# Tuning an antibody Fv against a DUF2793 protein

The target is a DUF2793 domain-containing protein from the Rhizobium/Agrobacterium group.

Target sequence (residues cited without a prefix): MAFSGLHVVCAYAGASFMRDREQTVLGKVQWSESPATGVTTTNHAPPPLDETTGQPVFRIRTSSDAWVSVGPEPNATSGTRFLVPANIDFDIYVEAGDKLQWIST

Starting Fv (heavy chain H:, light chain L:, each numbered sequentially): VH: QVQLVQSGAEVKKPGASVKVSCKASGYTSTNSFIHWVRQAPGQGLEWMGYIYPSASVPKYNEKFKGKATMTSDTSASTAYMELSSLRSDDTAVYYCARSTLSSFTPDYWGQGTTVTVSS VL: DIVMTQSPSTLSASVGDRVTITCKASQSVSSPRAWYQQKPGKAPKLLISDTTKLQSGVPSRFSGSGSGTEFTLTISSLQPDDFATYFCQQDYRALLTFGQGTKLEIK

A model of the two together, with the target as the first chain:
Amino acid sequence: MAFSGLHVVCAYAGASFMRDREQTVLGKVQWSESPATGVTTTNHAPPPLDETTGQPVFRIRTSSDAWVSVGPEPNATSGTRFLVPANIDFDIYVEAGDKLQWIST
Amino acid sequence: QVQLVQSGAEVKKPGASVKVSCKASGYTSTNSFIHWVRQAPGQGLEWMGYIYPSASVPKYNEKFKGKATMTSDTSASTAYMELSSLRSDDTAVYYCARSTLSSFTPDYWGQGTTVTVSS
Amino acid sequence: DIVMTQSPSTLSASVGDRVTITCKASQSVSSPRAWYQQKPGKAPKLLISDTTKLQSGVPSRFSGSGSGTEFTLTISSLQPDDFATYFCQQDYRALLTFGQGTKLEIK
Repeated sequence: MAFSGLHVVCAYAGASFMRDREQTVLGKVQWSESPATGVTTTNHAPPPLDETTGQPVFRIRTSSDAWVSVGPEPNATSGTRFLVPANIDFDIYVEAGDKLQWIST
Repeated sequence: QVQLVQSGAEVKKPGASVKVSCKASGYTSTNSFIHWVRQAPGQGLEWMGYIYPSASVPKYNEKFKGKATMTSDTSASTAYMELSSLRSDDTAVYYCARSTLSSFTPDYWGQGTTVTVSS
Repeated sequence: DIVMTQSPSTLSASVGDRVTITCKASQSVSSPRAWYQQKPGKAPKLLISDTTKLQSGVPSRFSGSGSGTEFTLTISSLQPDDFATYFCQQDYRALLTFGQGTKLEIK
């Protein structure tokens, strides 16, 4: 079956002294979700592994262009949001407690 | 069923240390937090910090840095909090409490461990 | 530092009364609010999370609301079991803060 909707993976970016500047490598996957349009993820981002490294990220993939909101109380309909293009891995650094909500464009 | 069972009450003299344990059961401990919260006699709740097994370092409330040391033994599903250089104003009930990646809000609490510091 | 201030510190009421406890944060943040009940010698019990979400097994007479810096817990008709101390709580980026507590006493 073809992928449809939005899938988000929450993981840690690799340690800064091990990371390639051109590519994010995800490690220590924490959770993944496929929330319905307009529905906020159940899970939130964890804290960083330490003060300066191991920042949490959301890797976002959508089947169509989407408005995405990330924050402790995300609102993709009326809040601060950004465009995620269809069919690419879109990585964003997040902070502890951040969740995700999205709607179709 | 989720359960947090803490070690028993302790009576200590000033300058000593104490290590309180919190054994978790009834859930998979992956991606779960154990918070430590203190309650001095007749006082409110004061968050001390947490330990999160996927993180390499626990997170402390700044007030308790240098006083408290939080560790865990993941194979035993047990979290520990050690208090050093005890003073009489460290007399309190110390709770452990769990939260998950769905909320930082502690939902299940241990029964509490009373630590009494007196000369 | 975010400070959570509850009012009143002590509240006297009778069975059947409607009571409201208010919690005021020193800063407005987009963070969930929680309410706990604590009886003497017992650990706190979570009543409400995410400002308004009633926990499983908690009677419907409890409700939460709030916006900005001010949040409330309401008990619509007090029962004998409700006389206890109540705490508000919030987190900001995984740092937890509790209110100082409100003791609800029988009048």

All structures and effects described here come from computation, and none was measured experimentally.

## 1. H:F33Y and H:L101P

Problem: What happens when the starting design gains a hydroxyl in CDR-H1 and a proline in CDR-H3?

Solution: The pair is predicted to impair binding. Originally H:F33 rests on P47, while H:L101 lies against W31 and P46 and hydrogen-bonds to H44 through its backbone. The mutant cannot be placed reliably, perhaps because proline restricts that backbone and lacks an amide hydrogen.

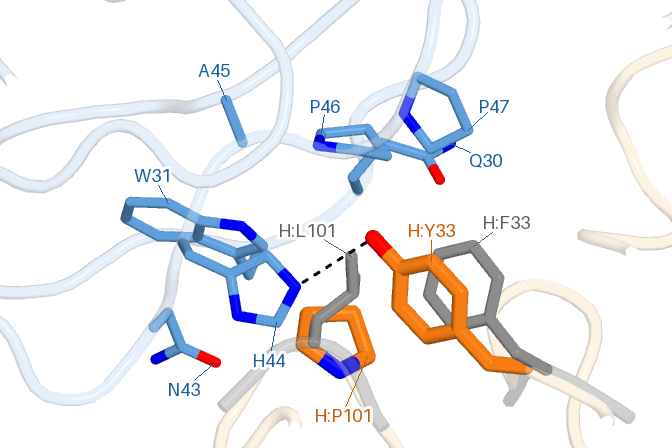
H:L101P and H:F33Y near W31, H44 and P47, with old side chains gray, new ones orange and target residues blue. These views use one predicted model apiece and draw its polar contacts as dashes; some don't hold up in repeat predictions, and the text doesn't count them.

## 2. H:S54E

Problem: Does a longer, acidic side chain in CDR-H2 matter?

Solution: Predicted binding is essentially unchanged. Serine only grazes K28, Q30 and L49, whereas glutamate hydrogen-bonds to Q30. Losses elsewhere, including the bond from H:S103 to H44, may offset this. The starting design remains the current lead.

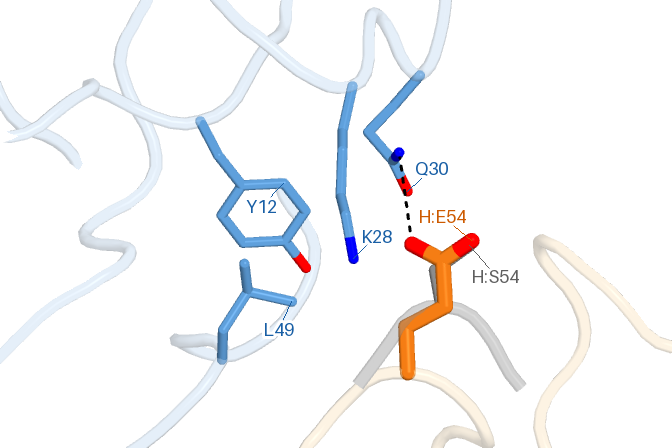
H:S54E beside K28, Q30 and L49.

## 3. H:Y50F, H:Y52S and L:S31R

Problem: What if both CDR-H2 tyrosines are trimmed and CDR-L1 gains an arginine?

Solution: The modelled interaction gets much weaker, and no dependable pose emerges. H:Y50 had touched P47, H:Y52 had covered P46 and bonded to Q30, and L:S31 had skimmed E73. Losing the H:Y52 ring is a plausible cause, though it is not isolated.

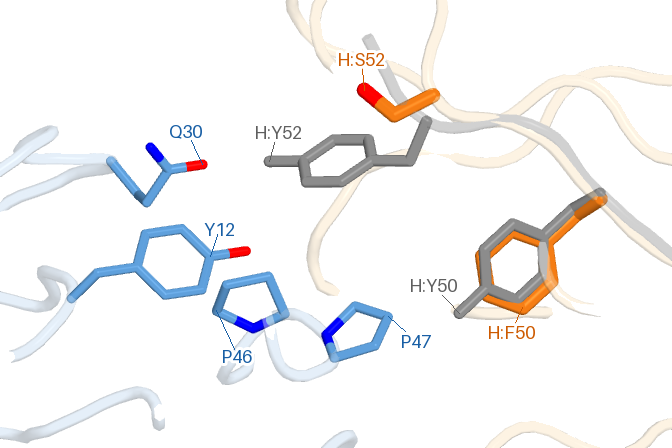
H:Y52S and H:Y50F laid onto the earlier pose, near Q30, P46 and P47.

## 4. H:F33Y and H:F104N

Problem: How does the CDR-H1 tyrosine fare alongside an asparagine in CDR-H3?

Solution: This mutant is predicted to boost binding greatly and becomes the current lead. H:Y33 keeps the P47 contact and adds packing and a hydrogen bond to H44. H:N104 merely brushes H44, giving up phenylalanine's contacts with P47, A96 and G97, while H:V57 settles against D50 and E51. Tyrosine may suit histidine by offering both a ring and a polar partner, but the credit here is shared.

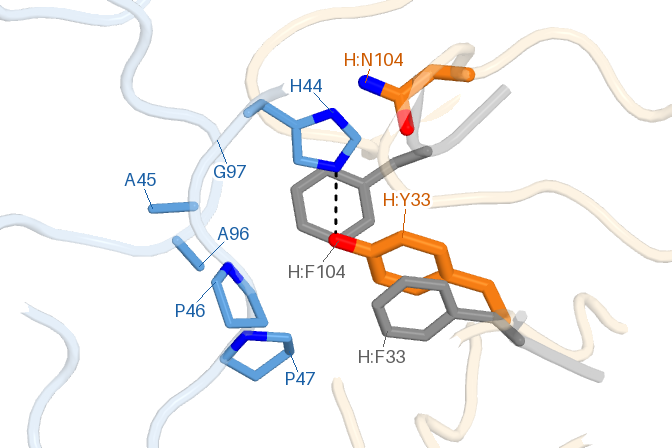
H:F104N and H:F33Y around H44, P47, A96 and G97.

## 5. H:S56N and L:R93N

Problem: Can asparagine serve in both CDR-H2 and CDR-L3?

Solution: The predicted effect is strongly negative. H:S56 had hydrogen-bonded to the L49 backbone, and L:R93 had formed salt bridges with E95 and D98 and bonded to the A96 backbone. These links vanish and the pose shifts. A short, neutral amide probably cannot replace arginine at an acidic patch, although either substitution could be responsible.

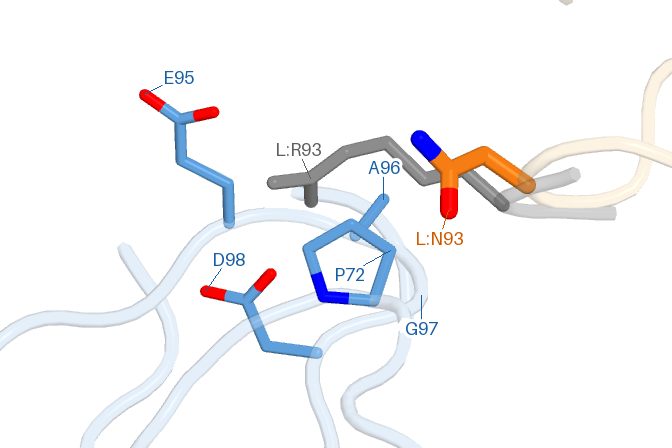
L:R93N facing P72, E95, A96 and D98.

## 6. H:N104F

Problem: What does restoring the CDR-H3 phenylalanine do on its own?

Solution: It is predicted to diminish binding. The ring packs against H44 and G97, where asparagine made little contact, but H:Y50 leaves P47, L:Y92 leaves P72 and L:R93 loses its E95 salt bridge. In this background, the extra bulk seems to cost contacts elsewhere.

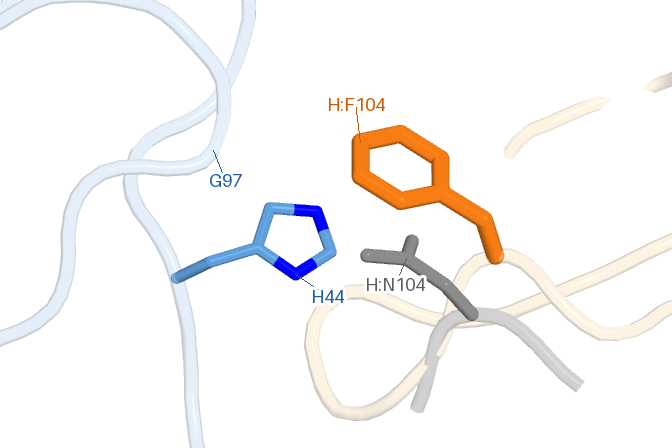
H:N104F next to H44 and G97.

## 7. H:A55Y, H:S102K and H:N104F

Problem: What if that phenylalanine comes with larger residues in CDR-H2 and CDR-H3?

Solution: The modelled interaction gets weaker. H:Y55 adds K28 to alanine's L49 contact, H:K102 leans more fully on T42, and H:F104 meets H44 and G97. However, H:S56 loses its bonds to L49, suggesting that added packing does not repay lost backbone pairing.

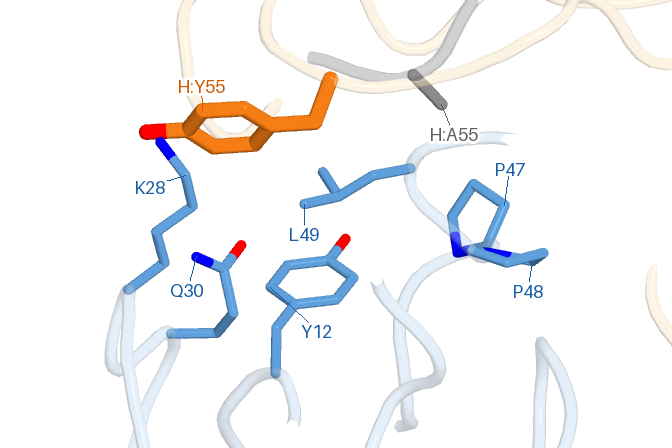
H:A55Y near K28 and L49.

## 8. H:Y33N, H:Y52W and H:V57H

Problem: How does redistributing the rings of CDR-H1 and CDR-H2 play out?

Solution: It is predicted to impair binding severely. The original residues span Q30, H44, P46, P47, D50 and E51, so much of the fit is disturbed at once. Without a trustworthy pose, no single cause can be identified.

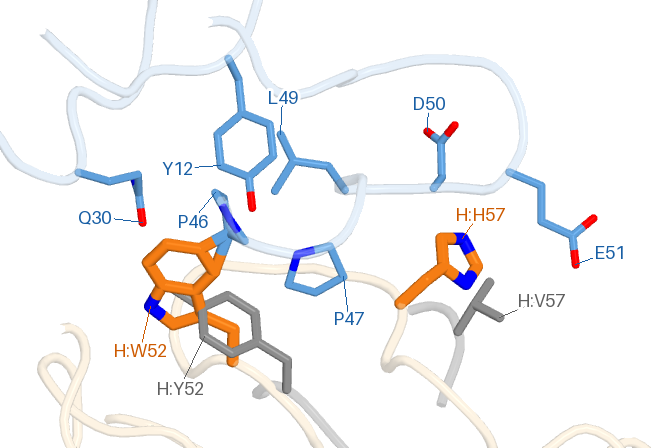
H:Y52W and H:V57H along Q30, P46, P47, D50 and E51.

## 9. L:V29H

Problem: What does a polar ring do in place of this CDR-L1 valine?

Solution: The predicted effect is neutral, so valine stays. Histidine keeps the packing against E73 and adds a hydrogen bond to it, which may do little more than replace one with water.

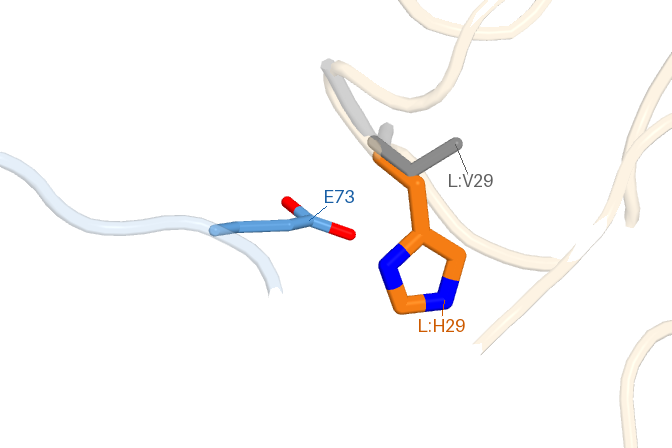
L:V29H beside E73.

## 10. H:S102Y

Problem: How does CDR-H3 respond when a serine grows into tyrosine?

Solution: Predicted binding diminishes sharply. Serine sits lightly against T42 and N43, and the mutant has no reliable placement. The ring may not fit, since light contact need not mean spare room.

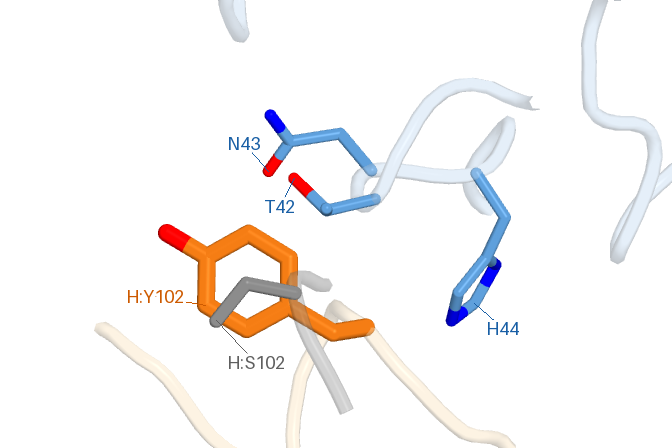
H:S102Y by T42, N43 and H44.

## 11. H:L101N

Problem: Can a polar residue of similar size replace the CDR-H3 leucine?

Solution: The modelled interaction gets far weaker, with no convincing pose. Leucine nestles among W31, H44 and P46 while its backbone pairs with H44. Asparagine could offer the same backbone, so the hydrophobic side chain appears to matter, consistent with the earlier proline mutant.

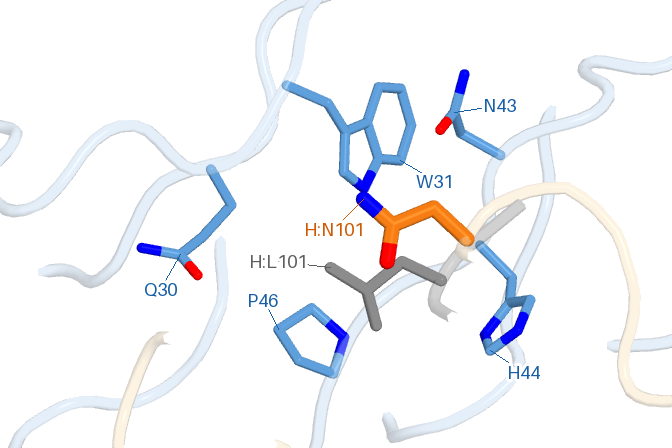
H:L101N among W31, H44 and P46.

## 12. H:S56I and L:S30T

Problem: What follows when serines in CDR-H2 and CDR-L1 become branched residues?

Solution: Predicted binding holds level, and neither substitution is kept. H:I56 retains the backbone pairing with L49 and trades serine's side-chain bond for packing against D50. L:T30 preserves a backbone bond to E73 and adds packing there.

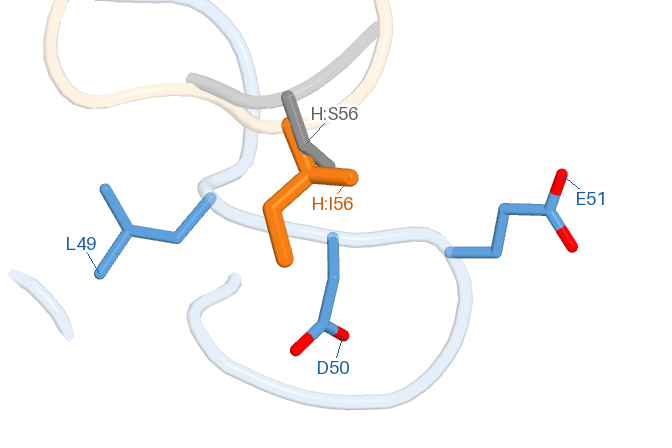
H:S56I alongside L49, D50 and E51.

## 13. H:Y52R, H:T100E and L:S30Q

Problem: What comes of new charges in the heavy-chain loops and a glutamine in CDR-L1?

Solution: The predicted effect is heavily negative, and the pose is uncertain. Previously H:Y52 engaged Q30, P46 and P47, H:T100 grazed H44, and L:S30 bonded to E73. Arginine may match the prolines less well than a flat ring, but the other substitutions could also contribute.

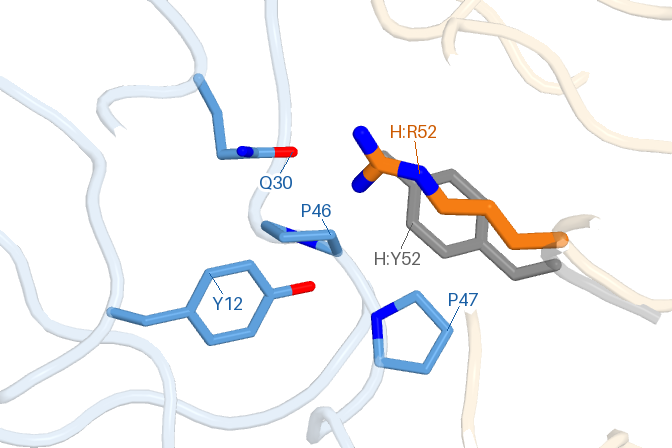
H:Y52R laid onto the earlier pose, near Q30, P46 and P47.

## 14. L:S31K, L:Y92N and L:R93L

Problem: What if positive charge moves from CDR-L3 to CDR-L1 while a tyrosine becomes asparagine?

Solution: This is predicted to impair binding greatly, leaving no credible pose. L:Y92 and L:R93 had both rested on P72, and leucine cannot reproduce arginine's salt bridges. Lysine, at a position that only skimmed E73, apparently does not compensate.

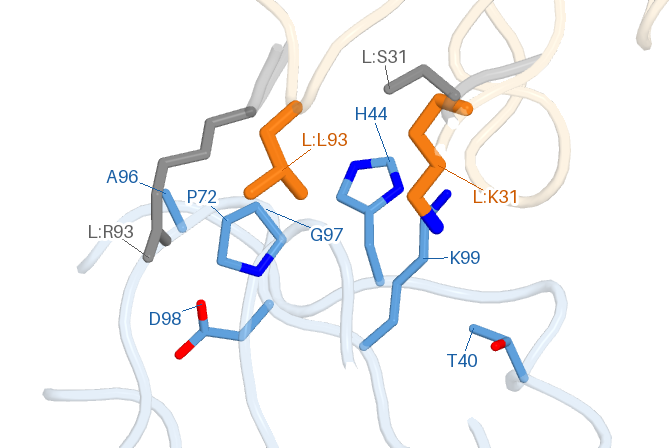
L:R93L and L:S31K laid onto the earlier pose, near P72, A96 and D98.

## 15. H:S56G

Problem: Does this CDR-H2 position need a side chain?

Solution: The modelled interaction stays about the same, and the current lead keeps serine. Glycine loses the hydroxyl's bond but, like isoleucine, still pairs with L49 through its backbone. That pairing appears to be what counts.

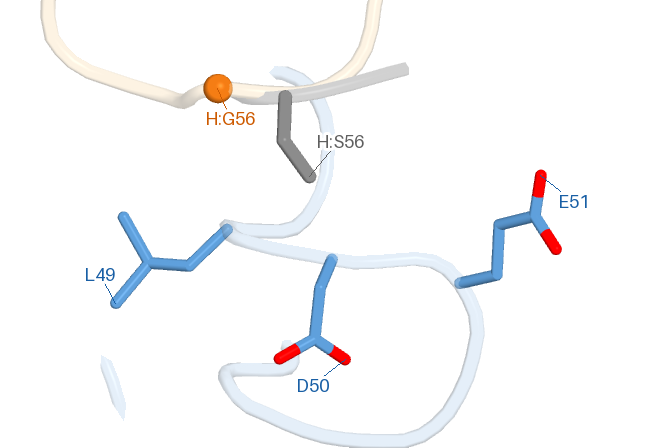
H:S56G beside L49, D50 and E51.

## 16. H:S54E, H:N104F and L:P32Y

Problem: How do two previously tried substitutions behave with a new CDR-L1 tyrosine?

Solution: The combination is predicted to improve binding and becomes the current lead. Where L:P32 hardly reached K99, L:Y32 lies against P72 and hydrogen-bonds to its backbone. H:E54 bonds to Q30 and H:F104 contacts H44, while L:R93 lets go of A96 and G97. The heavy-chain substitutions were respectively neutral and unfavorable alone, which points to the tyrosine or to cooperation among the three.

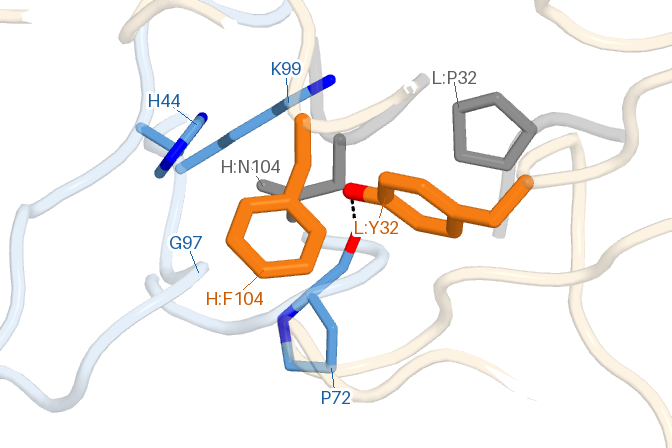
L:P32Y and H:N104F near H44, P72 and K99, with the old binder laid onto the new pose.

## 17. L:A94G

Problem: What is the effect of removing a methyl group from CDR-L3?

Solution: The predicted effect is positive, making this mutant the current lead. Alanine's contact with A96 disappears, but neighboring L:R93 regains its hydrogen bond to the A96 backbone. Glycine's small size or flexibility may let the arginine seat better.

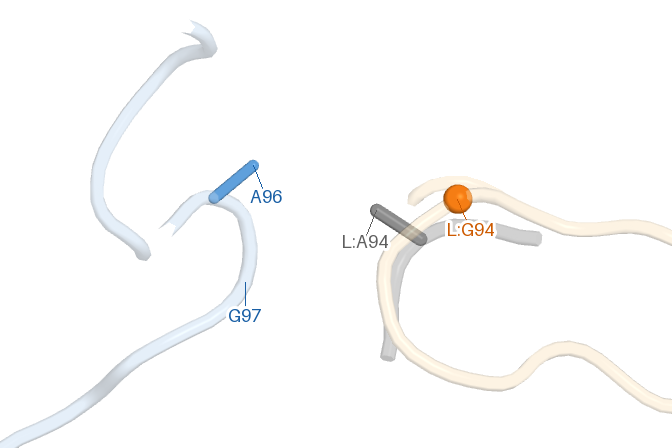
L:A94G next to A96 and G97.

## 18. H:Y52S, H:E54N and L:R93V

Problem: What do shorter side chains in CDR-H2 and CDR-L3 bring?

Solution: They are predicted to diminish binding greatly and are not kept. H:S52 loses tyrosine's hold on Q30, P46 and P47, H:N54 scarcely reaches Q30, and L:V93 cannot form the salt bridges to E95 and D98. H:S56 also releases L49, so the losses are widespread.

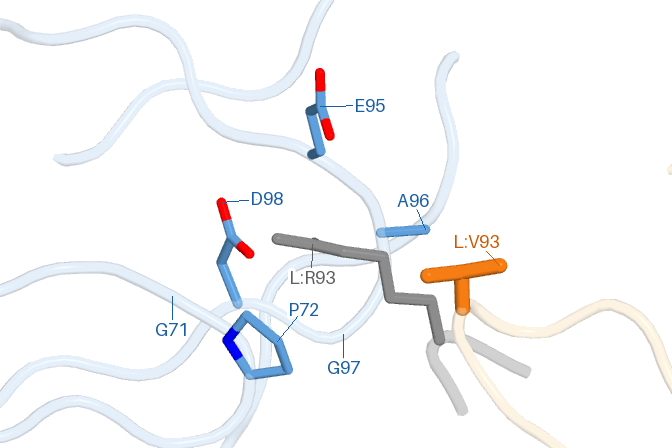
L:R93V opposite P72, E95, A96 and D98.

## What the target wants from a binder

The best design overall is mutant 17, which carries H:F33Y, H:S54E, L:P32Y and L:A94G, with H:F104 restored. It is predicted to bind far better than the start, and its interface is modelled with confidence.

Final sequence: VH: QVQLVQSGAEVKKPGASVKVSCKASGYTSTNSYIHWVRQAPGQGLEWMGYIYPEASVPKYNEKFKGKATMTSDTSASTAYMELSSLRSDDTAVYYCARSTLSSFTPDYWGQGTTVTVSS VL: DIVMTQSPSTLSASVGDRVTITCKASQSVSSYRAWYQQKPGKAPKLLISDTTKLQSGVPSRFSGSGSGTEFTLTISSLQPDDFATYFCQQDYRGLLTFGQGTKLEIK

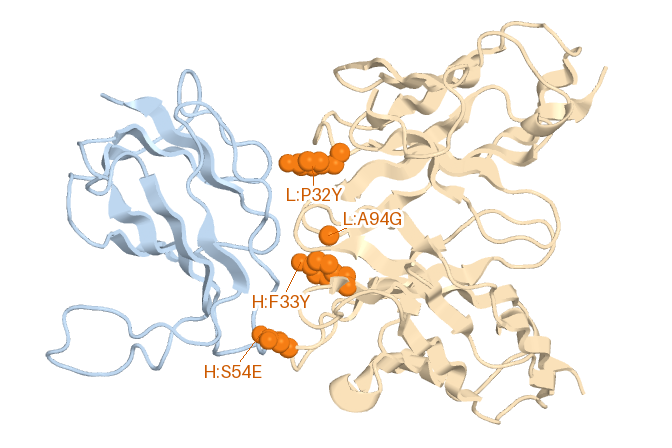
The final complex, with the target pale blue, the binder pale orange and side chains that differ from the start as orange spheres.

The predictions favor aromatic and hydrophobic cover over H44, P46 and P47. Tyrosines H:Y33 and H:Y52 supply it while hydrogen-bonding to H44 and Q30 respectively, and H:L101 adds a nonpolar side chain. They also favor backbone pairing from H:L101 to H44 and from H:S56 to L49, where the side chain can vary.

On the light chain, the preferred arrangement is a long, positive L:R93 against E95 and D98, glycine beside it, and L:Y32 on P72. The value of H:E54 and H:F104 appears to depend on their surroundings.

The models argue against a polar replacement for H:L101 or a bulky ring at H:S102. Every mutant that replaces H:Y52 or L:R93 also fares far worse, though always alongside other substitutions. An added contact is most promising when it leaves these anchors in place.